# Designing a nanobody against a bacterial DUF982 domain-containing protein

The target is a bacterial DUF982 domain-containing protein, or possibly one domain of it: MDRLQFEVPVRIAPAPGLPVEEIYSVEQALDFLQNWPARRQGKIHEAAFNACFGATVDVVKTEDACRAFMTFCRVSGLLAKDMMVPGKRGGEARGLRI

The starting nanobody, numbered sequentially along its chain: QVQLQESGGGLVQAGGSLRLSCAASGNTRNIYIMGWYRQAPGKERELVAGIAFEGRTLYADSVKGRFTISRDNAKNTVYLQMNSLKPEDTAVYYCAVGQRRLGGRFRLEKYWGQGTQVTVSS

All structures and effects described here are computed, and none has been confirmed by experiment.

## 1. K110R

In which direction does predicted affinity move with K110R, in the binder's CDR3?

Result: Upward. Lysine and arginine both form a salt bridge with target Asp58 while lying near the like-charged target Arg3. The contacts alone do not explain the gain, though arginine's broad guanidinium group may engage the aspartate better. This variant becomes the parent sequence, on which subsequent replacements are made.

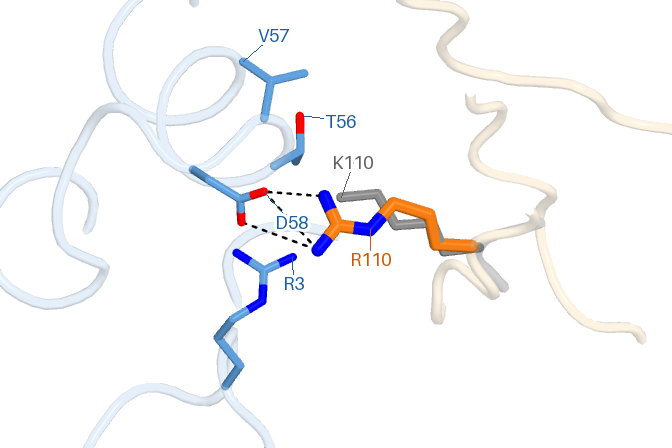
K110R, with the old side chain in gray, the new one in orange, and target Arg3, Thr56, Val57 and Asp58 in blue. The close-ups each come from a single predicted structure, whose polar contacts are dashed; the discussion ignores those that don't recur across predictions.

## 2. G50K

What would you expect G50K, in CDR2, to do to binding strength?

Result: Probably weaken it greatly. Binder Gly50 only grazes target Phe53, and with lysine there, no reliable pose emerges. A long, charged side chain likely has no room beside this aromatic ring. Glycine stays.

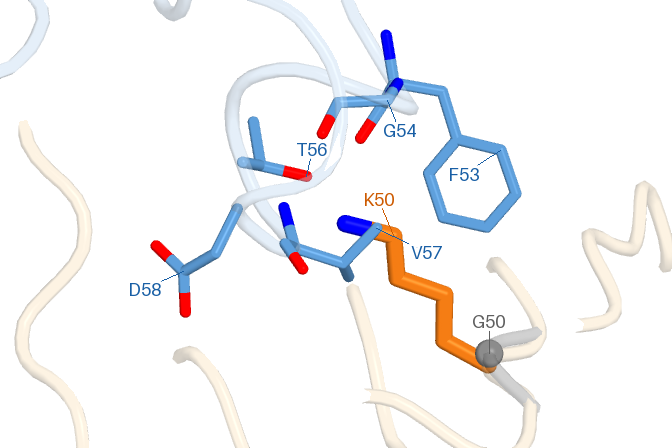
G50K laid onto the earlier pose, with target Phe53, Gly54, Thr56, Val57 and Asp58.

## 3. R105H

Is predicted binding impaired by R105H, in CDR3?

Result: No, it is roughly preserved. Binder Arg105 rests against target Tyr24 and Gln28, whereas histidine merely brushes Gln28. Binder Arg107 also loses a salt bridge to target Glu27. These contacts appear to contribute little, and the parent sequence is unchanged.

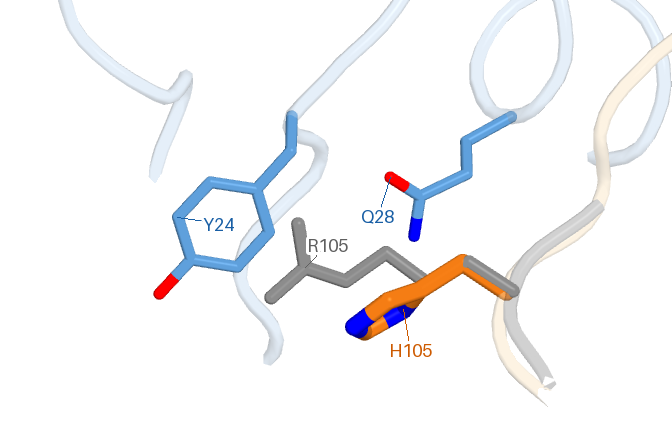
R105H beside target Tyr24 and Gln28.

## 4. L108Y

Which way does L108Y, also in CDR3, shift predicted affinity?

Result: Sharply downward. Binder Leu108 lies against target Glu27 and Thr56, and its backbone hydrogen-bonds to Glu27. Tyrosine contacts Glu27 and Gln28 but lacks that bond. Binder Tyr32 loses its hydrogen bond to target Gln34, and binder Arg107 its salt bridges to target Asp2 and Glu27. The bulky ring seems to unseat the loop, so leucine stays.

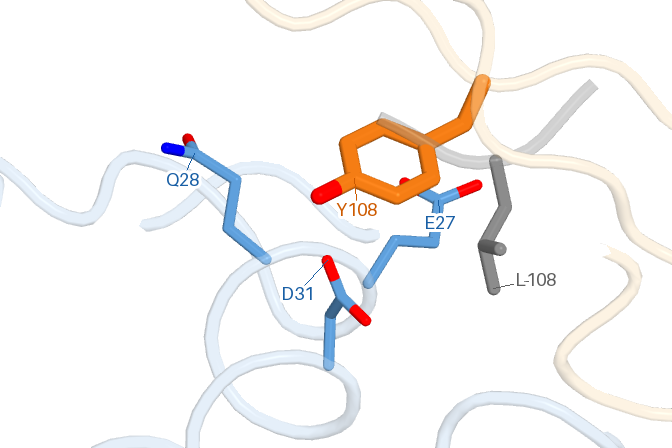
L108Y with target Glu27, Gln28 and Asp31, the old binder laid onto the new pose.

## 5. A52L

What, if anything, should A52L in CDR2 do to binding?

Result: Probably strengthen it. Both alanine and leucine touch target Phe49 and Phe53, but the larger hydrophobic side chain plausibly fills the space against these rings more completely. Binder Ile33 gains contact with target Val57, while it and binder Leu108 lose contact with target Thr56. The parent sequence now carries A52L+K110R.

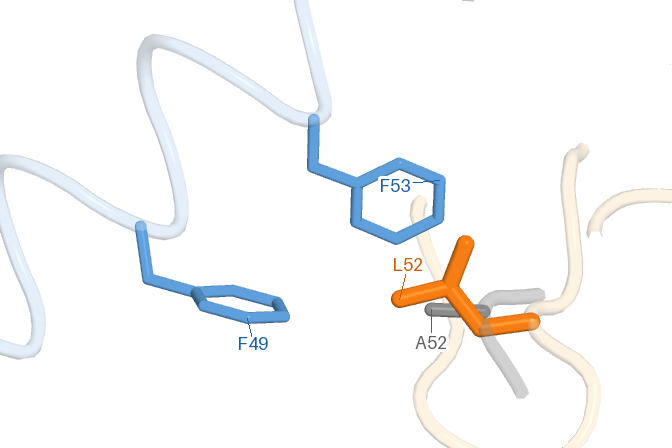
A52L against target Phe49 and Phe53.

## 6. F106L

Does F106L, in CDR3, impair modelled binding?

Result: No, it holds about level. Leucine keeps phenylalanine's contacts with target Glu27 and Asp31 and adds Gln28. Elsewhere, binder Ile33 trades target Phe53 and Val57 for Thr56, and binder Arg100 gains a hydrogen bond to target Gln34. An aromatic ring seems unnecessary here, but without a gain the parent sequence keeps Phe106.

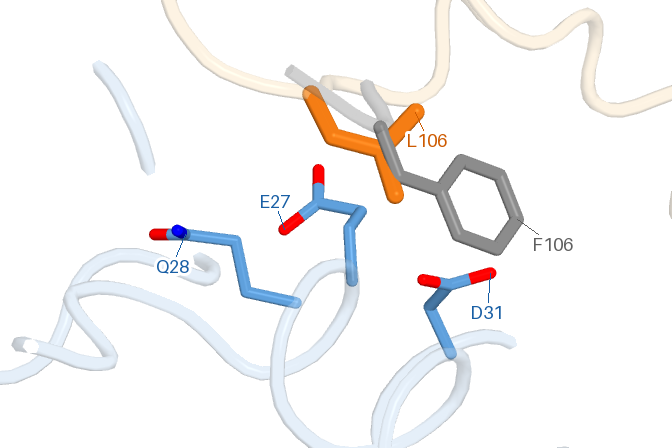
F106L beside target Glu27, Gln28 and Asp31.

## 7. L52F

Where does predicted affinity go with L52F?

Result: Steeply downward. Binder Leu52 nestles against target Phe49 and Phe53, while the phenylalanine variant has no dependable pose. A rigid ring is presumably too large or the wrong shape for this space, however well its greasy character suits the neighbors. Leucine remains.

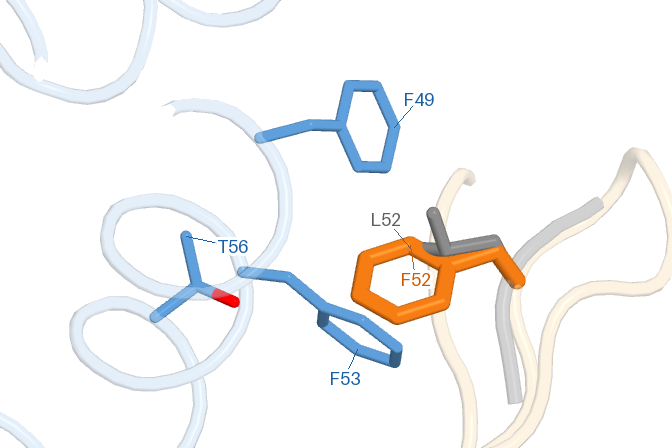
L52F laid onto the earlier pose, with target Phe49, Phe53 and Thr56.

## 8. L52G

What would you expect from L52G at the same position?

Result: Probably much weaker binding. Glycine removes the side chain that meets target Phe49 and Phe53, and the binder can no longer be placed with confidence. Lost hydrophobic contact and a more flexible CDR2 could both contribute. The parent sequence keeps Leu52.

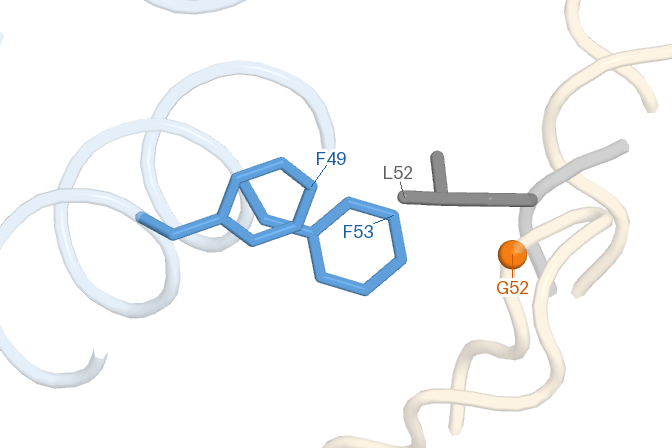
L52G beside target Phe49 and Phe53.

## 9. R107S

Is predicted binding impaired by R107S, in CDR3?

Result: Yes, it is. Binder Arg107 forms a salt bridge with target Asp2, which the short, neutral serine hardly reaches. Binder Leu108 also loses its backbone hydrogen bond to target Glu27. A new salt bridge from binder Arg100 to Glu27 apparently fails to compensate, so Arg107 stays.

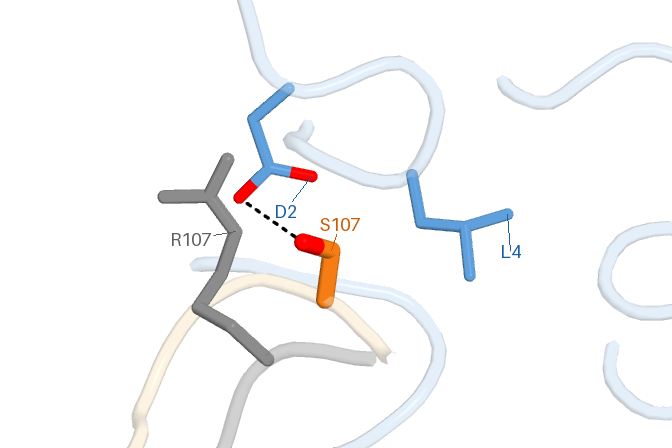
R107S with target Asp2 and Leu4, the old binder laid onto the new pose.

## 10. E54Q

In which direction does E54Q, in CDR2, move predicted affinity?

Result: Downward. Glutamate and glutamine both hydrogen-bond to target Gln34, so the contacts leave the drop unexplained. One possibility is that a charged carboxylate accepts this bond more strongly than a neutral amide. The parent sequence retains Glu54.

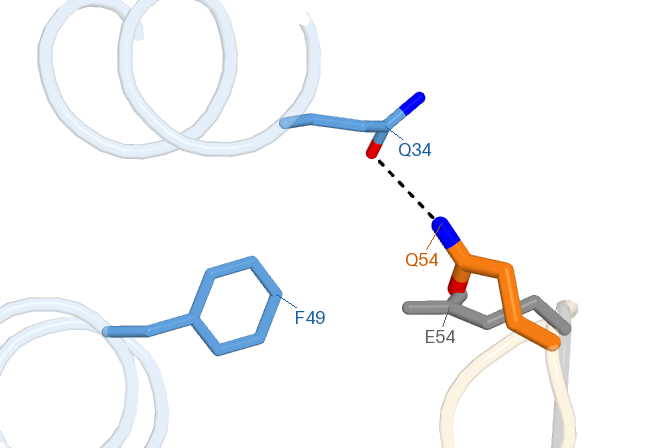
E54Q near target Gln34 and Phe49.

## 11. R56Y

How do you think R56Y, in CDR2, affects binding strength?

Result: It probably weakens it severely. Binder Arg56 lies against both target Phe49 and Phe53, where its flat, positive tip could interact favorably with the rings. Tyrosine keeps only Phe49. Binder Arg107 also loses its salt bridge to target Asp2, although binder Phe106 gains a backbone hydrogen bond to target Ser25. The variant is set aside.

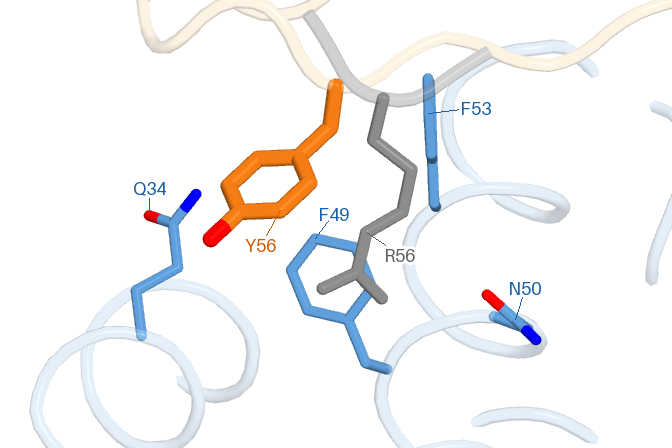
R56Y among target Gln34, Phe49, Asn50 and Phe53.

## 12. R56K

Does R56K impair predicted binding?

Result: Yes, greatly. Lysine keeps the positive charge but leaves both target phenylalanines and only skims target Asn50. Together with the tyrosine variant, this suggests that neither charge nor a flat group is enough alone. Arginine offers both, along with a long reach, and it stays.

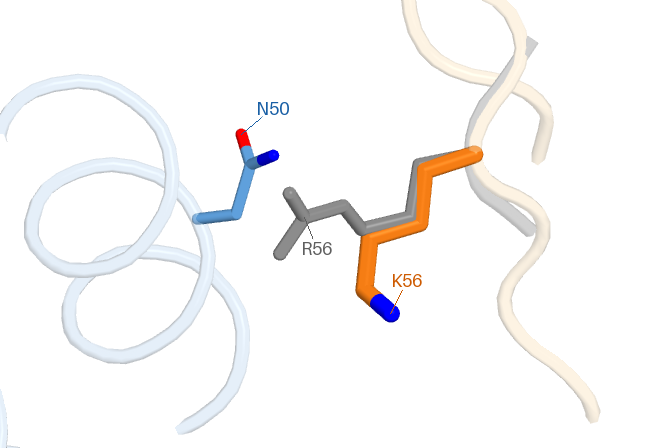
R56K with target Asn50, the old binder laid onto the new pose.

## 13. Y32F

Which way does predicted affinity move with Y32F, in CDR1?

Result: Downward. Binder Tyr32 both leans on target Gln34 and hydrogen-bonds to it. Phenylalanine still touches Gln34 and adds target Leu30, but has no hydroxyl for the bond. Binder Glu54 loses its bond to Gln34 too, suggesting that the hydroxyl helps organize a small polar network. Tyrosine is retained.

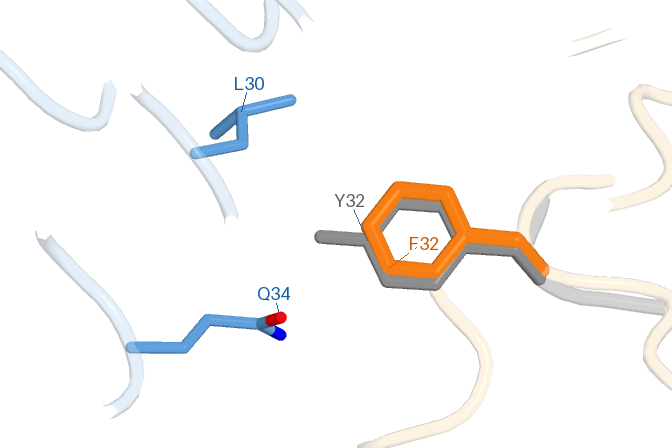
Y32F beside target Leu30 and Gln34.

## 14. L52P

What should L52P, in CDR2, do to the strength of binding?

Result: Probably reduce it drastically. In place of leucine's fit against target Phe49 and Phe53, no credible pose is found. Proline restricts the backbone and removes its amide hydrogen, which may distort CDR2, and it lacks leucine's reach. Leu52 stays.

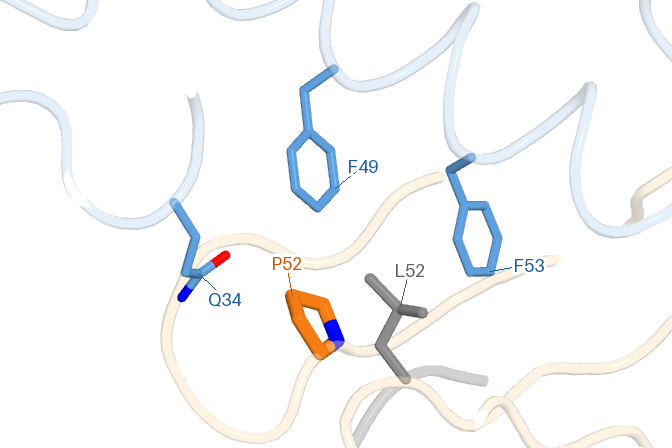
L52P near target Gln34, Phe49 and Phe53.

## 15. L58F

Is modelled binding impaired by L58F, in CDR2?

Result: Yes, severely. Binder Leu58 sits against target Phe53 and Val59, while phenylalanine leaves the pose uncertain. As at binder position 52, the hydrophobic patch seems to accommodate a branched aliphatic side chain better than a ring. The parent sequence is unchanged.

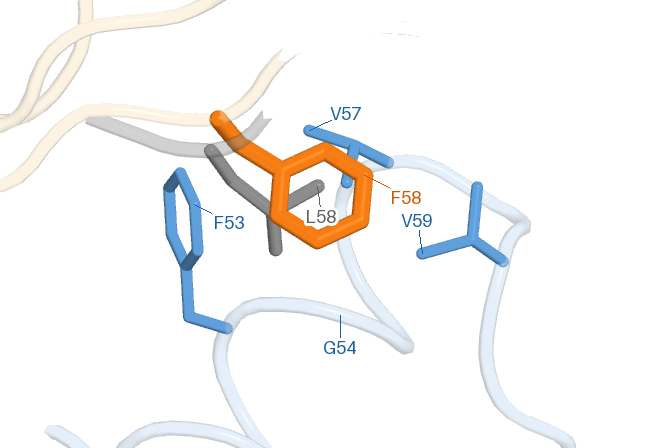
L58F among target Phe53, Gly54, Val57 and Val59.

## 16. R105S

Where does R105S, in CDR3, take predicted affinity?

Result: Essentially nowhere. Serine gives up arginine's contact with target Tyr24 and scarcely meets target Gln28. Binder Glu54 loses its hydrogen bond to target Gln34, while binder Tyr32 and Leu108 pick up target Leu30 and Thr56, respectively. Like histidine, serine suggests a permissive position, though the parent sequence keeps Arg105.

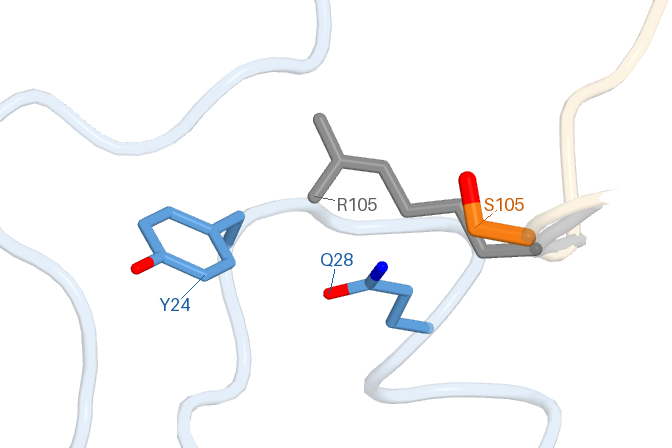
R105S beside target Tyr24 and Gln28.

## 17. R110H

What would you expect R110H, in CDR3, to do to binding?

Result: Probably weaken it greatly. In the parent sequence, binder Arg110 forms a salt bridge with target Asp58 and a hydrogen bond to the backbone of target Thr56. Histidine makes no lasting contact, and the salt bridge from binder Arg107 to target Asp2 also disappears. Shorter and mostly neutral, histidine likely cannot anchor the loop as lysine or arginine does. Arg110 stays.

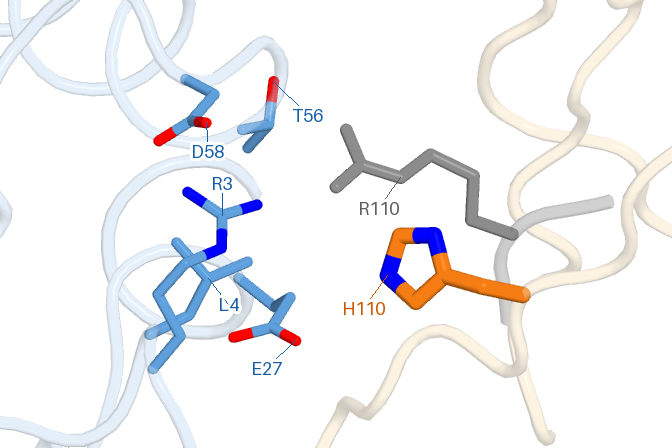
R110H with target Arg3, Leu4, Glu27, Thr56 and Asp58.

## What this target wants from a binder

The best design carries A52L+K110R. It is predicted to bind far better than the starting nanobody, with moderate confidence in its modelled interface.

Its sequence is: QVQLQESGGGLVQAGGSLRLSCAASGNTRNIYIMGWYRQAPGKERELVAGILFEGRTLYADSVKGRFTISRDNAKNTVYLQMNSLKPEDTAVYYCAVGQRRLGGRFRLERYWGQGTQVTVSS

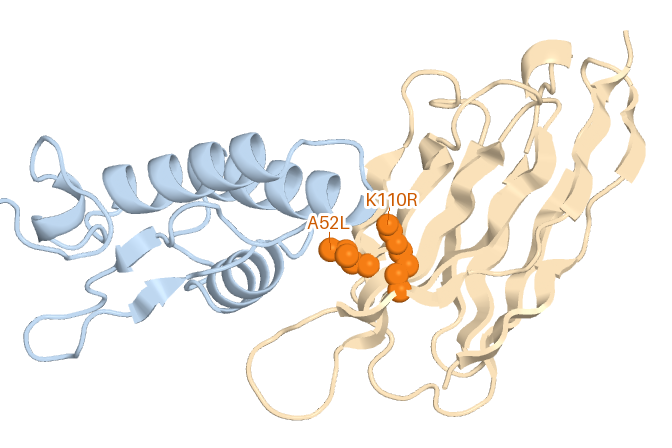
The whole final complex, with the target in pale blue, the binder in pale orange, and the side chains changed by A52L+K110R as orange spheres.

The predictions favor a closely fitted cover for the target's hydrophobic patch of Phe49, Phe53, Val57 and Val59. On the binder, that means leucine at 52 and 58, arginine at 56 and glycine at 50. Binder Ile33 and Leu47 also touch this patch, but are untested.

Around it, they favor long, positive binder side chains at 107 and 110, reaching target Asp2 and Asp58, with arginine preferred to lysine at 110. Binder Leu108 holds its backbone against target Glu27, while the hydroxyl of binder Tyr32 and the carboxylate of binder Glu54 suit target Gln34. Binder position 105 tolerates histidine or serine, and 106 tolerates leucine.

The predictions argue against the aromatic replacements tried at binder positions 52, 56, 58 and 108, lysine at 50 or 56, and glycine or proline at 52. They also discourage removing the hydroxyl at 32 or the charge at 54, 107 or 110.